# Reshaping a nanobody's interface with BBR47_25280

The target is the nucleotide-binding protein BBR47_25280 from Brevibacillus brevis: MSKESSFDIVSKVELAEVNNAIQTALKEIENRFDFKGSKSSISLEKEELVLVSDDDFKLSQVKDILLGKLVKRDVPIKNLDYGKIEPAAGGTVRQRAKLVQGIDKDNAKKINSIIKDTGLKVKTQIQDDQIRVTGKSKDELQQIINAIRKADLPLEVQFINYR

The starting binder is a nanobody: QVQLQESGGGLVQPGGSLRLSCTASESIFILSNMGWYRQISGKERELVARIRIQTDIIDYSDSVKGRFTITRDNTKNTVYLQMNSLKRGDTAVYYCNAKLYTSSGSEDIWGQGTQVTVSS

Predicted starting complex, target first:
Amino acid sequence: MSKESSFDIVSKVELAEVNNAIQTALKEIENRFDFKGSKSSISLEKEELVLVSDDDFKLSQVKDILLGKLVKRDVPIKNLDYGKIEPAAGGTVRQRAKLVQGIDKDNAKKINSIIKDTGLKVKTQIQDDQIRVTGKSKDELQQIINAIRKADLPLEVQFINYR
Amino acid sequence: QVQLQESGGGLVQPGGSLRLSCTASESIFILSNMGWYRQISGKERELVARIRIQTDIIDYSDSVKGRFTITRDNTKNTVYLQMNSLKRGDTAVYYCNAKLYTSSGSEDIWGQGTQVTVSS
């Protein structure tokens, strides 16, 4: 067996933690004076956050509260893909955010391009919704990780099984 | 296997300062976050400060916000906790913590802890 080093690139959002963050955010909203009488709500529909509030400004406050709770639970907030703010029932506004799960084909291509641009001779394998990177040197793999970290990807990635 | 080595604890008077450091045995870029928890005698460990490695998002507990600052030195695989305006209530064992994701979930890695005592 040749002596090779490897790691997996993943992007995971734990829905249970998202739900927990939502409940904590809703509790803060319920207790804040500046939200008394507000039509503010947060829900998770499959893998999509649905934010509703009185107007654009109040919606931004709801979003800030939720983001804080998500961060405290180690949820990668970069994986939230926000849609447009739309009018909703009762004179409210609504914004949806998709939770990006795993590494899709487009993001895998971006990651592979970043790896290729390093010039380092490593092997990449797409395995379902993750990427395995294999090379002969831990120093080279650390350079690959650093390059990926510096890149402006539309999601947060995590590195697992580093060997 | 990633190991964490802490230093910098000690005895200090109220209003004083201490700087804790924690060095990882591997590149910190493989970690999702790194930071500090503390255990006040008779209580459970609680978050003090944490930095998310990919995004530099920092999370401070409310009790230390404005007094403590977490920073990092990627070339030394080290995070620092600058603790200013220390209060008696900050007396605790401070633990360096890092999170490493595995295929089956996540793993917390803990240092051995360093005692911080704030007493006149």

Both chains are numbered sequentially, without an antibody numbering scheme. The binder's CDR1 and CDR2 loops meet the target's helical residues V71, K72, I145 and R149 and its loop residues D74, E156 and Y162, while CDR3 reaches target Q158 on a strand. All structures here, and all judgments of whether binding rises or falls, come from computation rather than measurement. Each variant is built on and compared with the parent, the best design so far.

## The loops around target D74 and R149

The first variant combines I30->R, N33->T and L100->I. Binder I30 rests against target I145 and Y162, N33 hydrogen-bonds to target D74, and L100 has no stable partner. Under these replacements, the interface is predicted to weaken. No reliable pose emerges, possibly because a hydrophobic contact and a hydrogen bond are disturbed together.

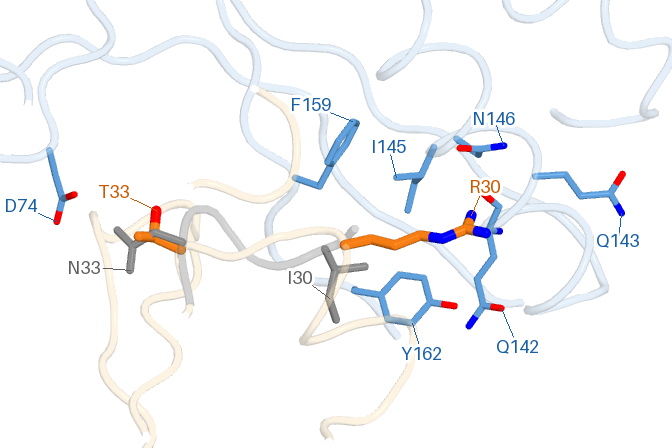
I30->R and N33->T overlaid on the parent's pose near target D74, I145 and Y162, with old side chains gray, new ones orange and target residues blue. The close-ups each come from a single predicted structure, whose polar contacts are dashed; only those that persist from model to model count as bonds in the text.

Next come E26->L, F29->R and D59->N. Binder E26 grazes target Q142 and Y162, F29 grazes R149, and D59 lies against V71 and forms a salt bridge with K72. Per the model, this set probably lowers affinity. The binder's placement becomes uncertain. Removing two acids and adding an arginine may suit this basic part of the target poorly.

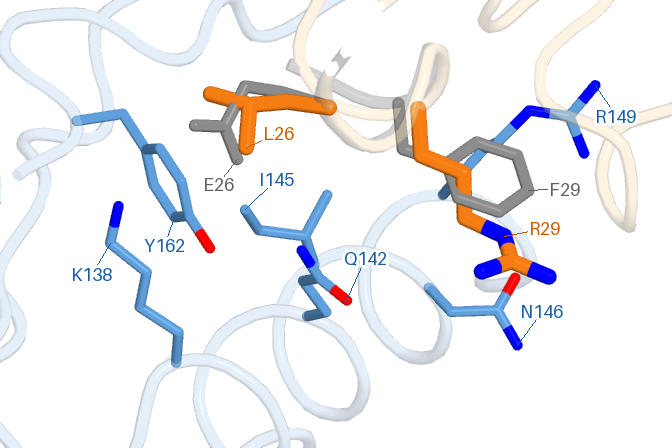
F29->R and E26->L overlaid on the parent's pose near target K138, Q142 and R149.

F29->S removes the ring that brushes target R149, while R50->E replaces an arginine that pairs with target D74 and hydrogen-bonds to the backbone of V71 and K72. The binder may well hold the target less avidly, and the model finds no convincing pose. Glutamate cannot donate those hydrogen bonds and would plausibly repel D74.

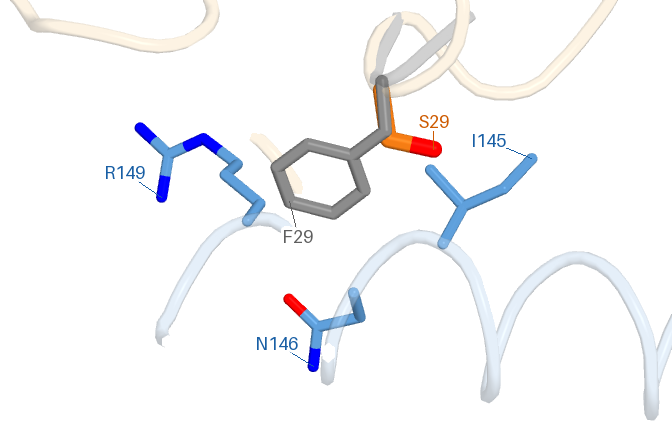
F29->S overlaid on the parent's pose near target I145, N146 and R149.

Binder Q54 lies against target E156, while D108 makes no lasting contact. For Q54->R with D108->N, the computed verdict is detrimental. The pose is unresolved. Although an arginine could pair with E156, it would also sit near target R149, where repulsion is possible.

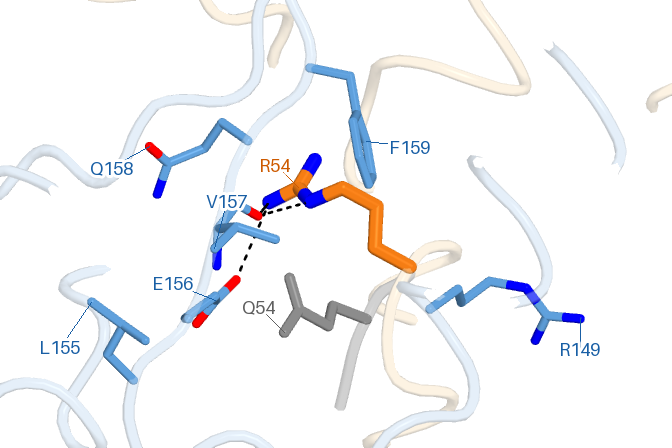
Q54->R beside target R149, E156 and Q158.

Q54->R is now paired with T102->M, at a binder threonine that only skims target I160. The interface is expected to become weaker, again without a dependable pose. Two losses sharing R54 cast suspicion on it, though neither isolates it.

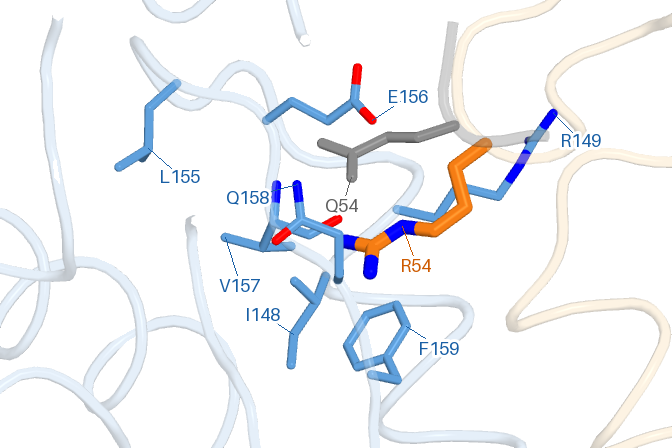
Q54->R overlaid on the parent's pose near target R149, E156 and F159.

E26->D shortens the acid that grazes target Q142 and Y162, and G105->I adds a side chain where the binder brushes target K12. The model suggests that affinity falls, and it gives no trustworthy pose. Such light contacts explain little, but isoleucine may restrict a loop shape that glycine allows.

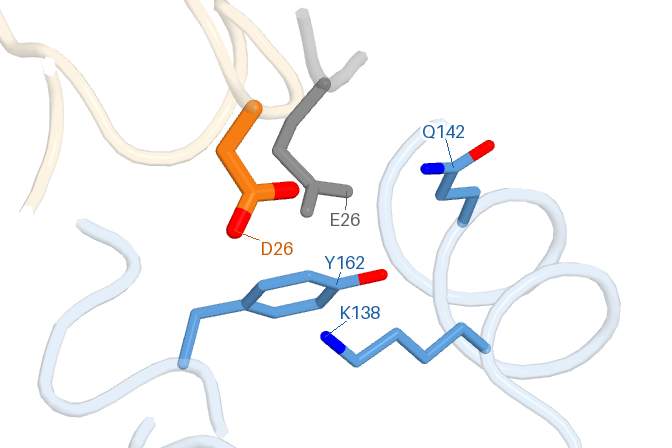
E26->D near target K138, Q142 and Y162.

N33->Y replaces a hydrogen-bond partner of target D74, and I53->Q alters a residue whose backbone bonds to target R149. This variant is predicted to bind less avidly. Its position on the target is unclear, perhaps because tyrosine is too bulky to take asparagine's place.

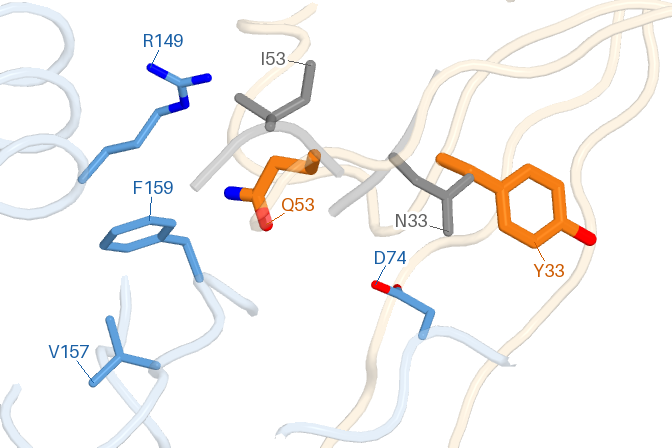
N33->Y and I53->Q near target D74, R149 and F159.

F29->V and R52->V introduce two compact, branched side chains. Binder F29 only brushes target R149, whereas R52 forms salt bridges with target D74 and E156 and bonds to D74's backbone. The computed verdict is beneficial, and this variant becomes the parent.

The pose shifts. V52 rests on target D74, and V29's backbone hydrogen-bonds to target R149. Binder Q54 moves from E156 to R149, I57 meets K72, and S32 takes over N33's bond to D74, while R50 loses its salt bridge there. The smaller side chains may allow a fit that outweighs the lost charge pairs, though neither can be credited alone.

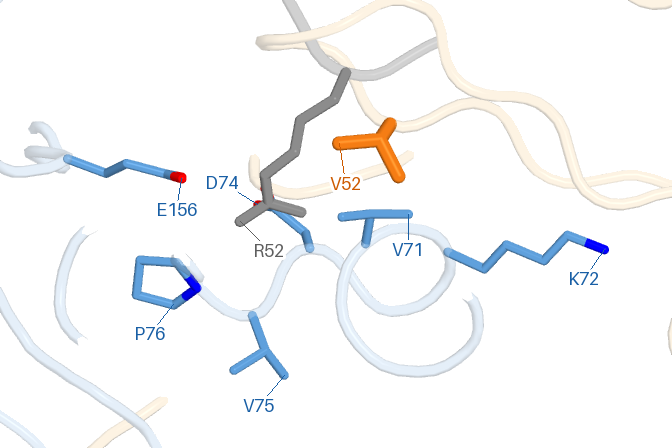
R52->V near target K72, D74 and E156.

## CDR3 near target K12 and E14, and the CDR1 edge

In this parent, binder K99 forms a salt bridge with target E17, and S106 hydrogen-bonds to target E14. Under K99->R and S106->G, the predicted interface becomes much weaker, with no settled pose. Arginine keeps the charge, so the likelier cause is glycine, which removes a hydroxyl and may loosen the loop.

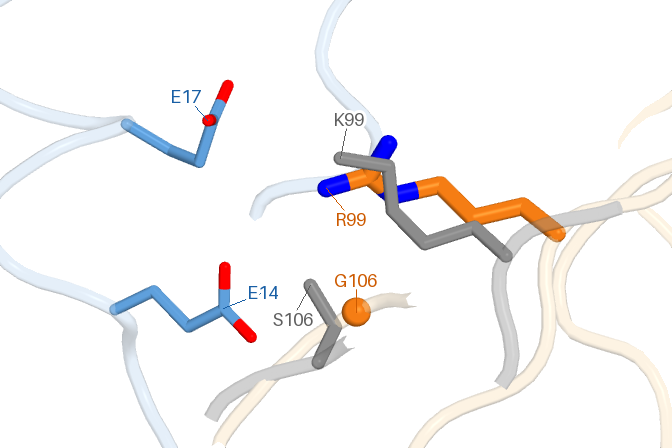
K99->R and S106->G near target E14 and E17.

S103->R alone changes a binder residue in light contact with target K12 and I160. Per the model, it probably lowers affinity sharply. No reliable pose is found. In this parent's CDR3, a long cation may be poorly placed beside K12.

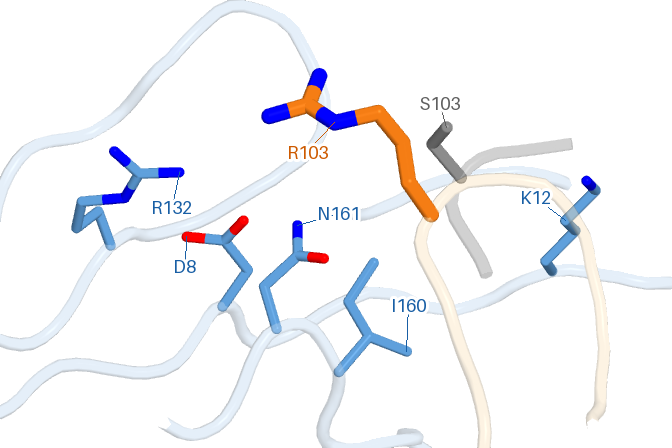
S103->R near target K12, R132 and I160.

S27->Y enlarges a binder residue that just reaches target Q142, and K99->R again changes the partner of target E17. The binder may well grip more avidly in the model, and both replacements carry forward.

Y27 lies against target K138 and Q142 and hydrogen-bonds to D139, while R99 bridges both E14 and E17. Binder V29 also gains contact with I145, and D59 pairs with K72. Tyrosine offers a broad surface with a polar tip, and arginine can span neighboring acids, so either could contribute. R99's success here adds to the suspicion of G106.

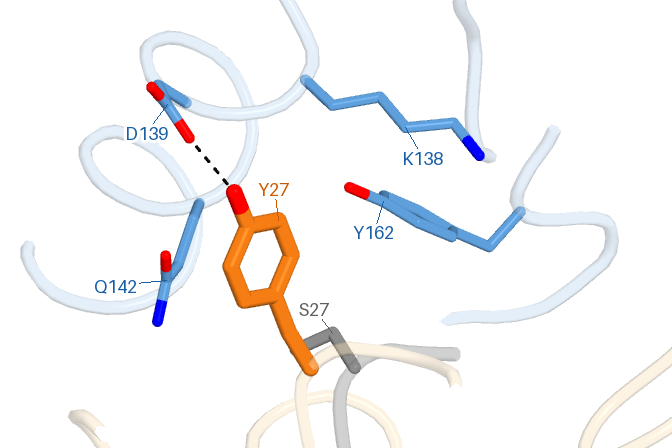
S27->Y near target K138, D139 and Q142.

The backbone of binder S103 now hydrogen-bonds to target K12. For S103->W, the predicted verdict is strongly detrimental. The pose becomes uncertain, perhaps because this loop cannot seat the rigid indole while keeping its other contacts.

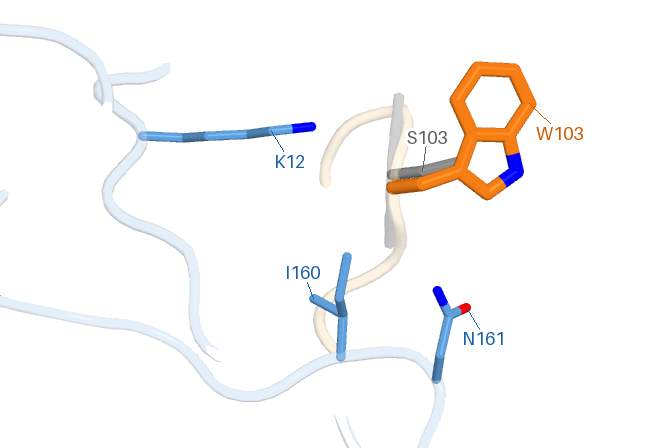
S103->W near target K12, I160 and N161.

Y27->F, I30->V and S106->G each trim a side chain. Binder Y27 contacts target K138, D139 and Q142, I30 leans on Y162, and S106 bonds to E14. The interface is expected to weaken greatly, and no credible pose remains. Losing the hydroxyls that bond to D139 and E14 could explain this, as could the shorter reach of V30.

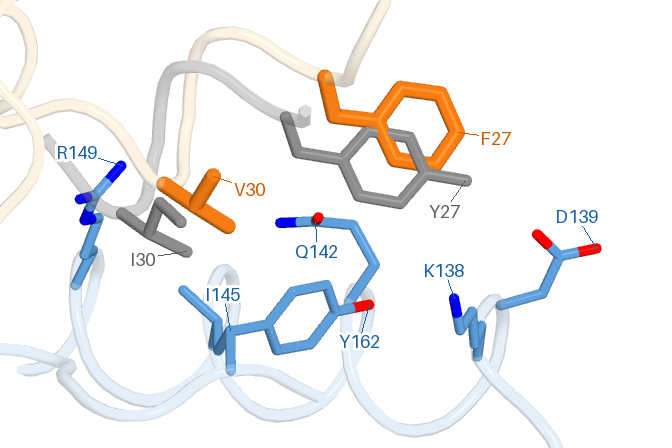
Y27->F and I30->V near target D139, Q142 and Y162.

S106->Y alone replaces the serine bonded to target E14. The model indicates that this probably boosts affinity, and the variant becomes the parent.

Y106 lies across target E14, E17 and D74 and hydrogen-bonds to D74's backbone. Binder N33 reclaims the D74 bond from S32, V52 loses contact with D74, and R50 is relieved of a close approach to like-charged target R73. Y27 and V29 gain packing on target D139 and Q142, respectively. Tyrosine seems to work by keeping a hydroxyl while reaching across more surface.

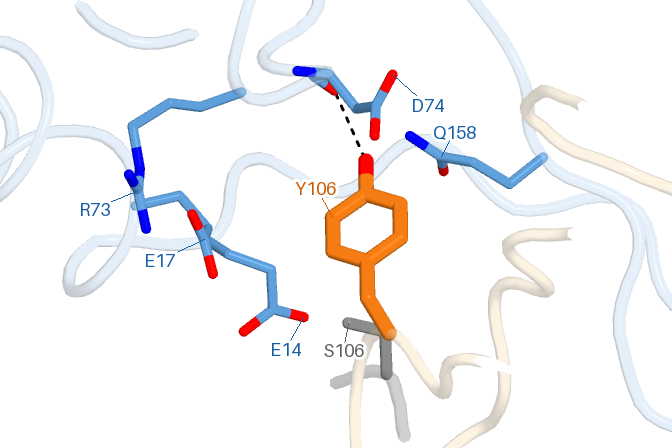
S106->Y near target E14, E17 and D74.

## CDR3 along the strand at target I160

Y101->K, T102->M and S103->R rewrite consecutive binder positions. Y101 touches target V10, K12, E14, Q158 and I160 and hydrogen-bonds to E14. T102 skims I160, and S103 skims I160 and N161. The binder is predicted to hold on more avidly, so all three carry forward.

K101 forms a salt bridge with target E14 while still lying against Q158 and I160. R103 hydrogen-bonds to Q130 and rests on I160, whereas M102 makes only glancing contact. Binder V52, I57 and D59 gain packing on target D74, V71 and K72, respectively, though N33 and R50 lose polar contacts. Since S103->R alone fares badly in an earlier parent, its fit probably depends on the surrounding loop.

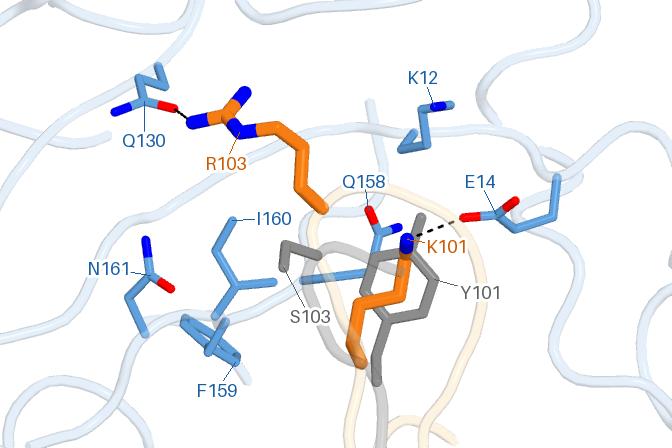
Y101->K and S103->R near target E14, Q130 and I160.

N33->S shortens a binder residue that now only grazes target D74, and R103->W replaces the arginine contacting target Q130 and I160. The computed verdict is severely detrimental, so the parent stays.

S33 has no stable partner. W103 still rests on I160 and bonds through its backbone to target K12, but the Q130 bond is gone. In CDR1, E26 and Y27 lose their hold on target K138, and Y27 its bond to D139. These distant losses suggest that the whole binder sits differently.

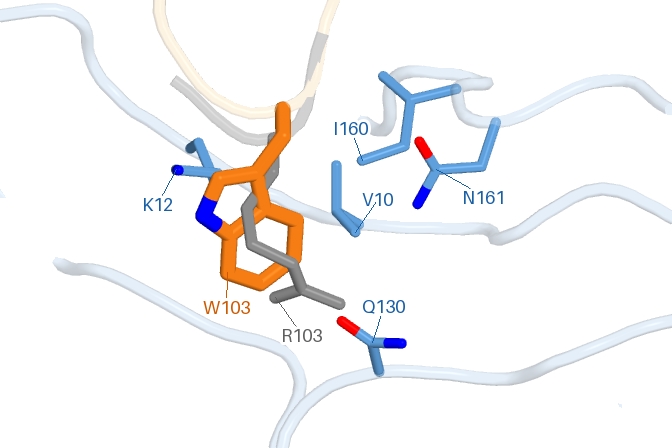
R103->W near target K12, Q130 and I160.

R103->W is also combined with T55->S and L100->E. Binder T55 and L100 have no lasting target contacts, while R103 holds Q130 and I160. The interface is predicted to become weaker, and the parent is kept.

S55 and E100 find no partners either, and W103 again trades the Q130 bond for a backbone bond to K12. Binder N33 and R99 gain contacts with target D74 as V52 loses its own. Every variant with W103 loses, which suggests that the indole suits this spot poorly.

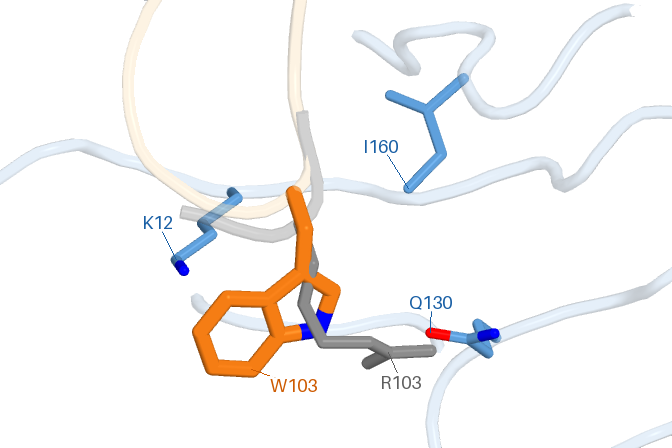
R103->W beside target K12, Q130 and I160.

## What the target wants

The best design carries S27->Y, F29->V, R52->V, K99->R, Y101->K, T102->M, S103->R and S106->Y. Its modelled interface is confident, and it is predicted to bind far better than the start: QVQLQESGGGLVQPGGSLRLSCTASEYIVILSNMGWYRQISGKERELVARIVIQTDIIDYSDSVKGRFTITRDNTKNTVYLQMNSLKRGDTAVYYCNARLKMRSGYEDIWGQGTQVTVSS

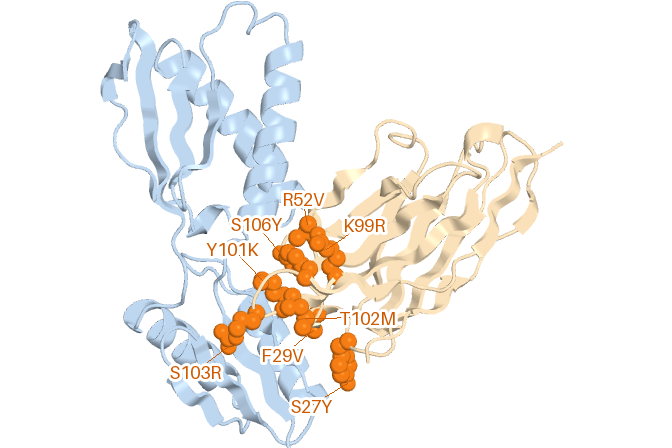
The final complex, with the target pale blue, the binder pale orange and side chains that differ from the start as orange spheres.

In CDR1, the predictions favor an acid at binder position 26 for target K138, tyrosine at 27 for D139 and Q142, and aliphatic side chains at 29 and 30 for I145 and Y162. Target R149 is held by the backbones of binder V29 and L31 and by I53 and Q54. Around target K72 and D74, the favored combination is R50 as a hydrogen-bond donor, a compact V52 and a retained D59.

In CDR3, the predictions favor cations at binder positions 99 and 101 for target E17 and E14, and glycine at 105, whose backbone bonds to E14. Arginine at 103 reaches target Q130 and I160, but is favored only with the remodelled loop. Tyrosine at 106 is the only replacement predicted to help on its own, although its contacts are not among the final model's steady ones.

The predictions disfavor tryptophan at binder position 103 and, on the less direct evidence of combined replacements, glycine at 106, arginine at 54 and charge reversal at 50.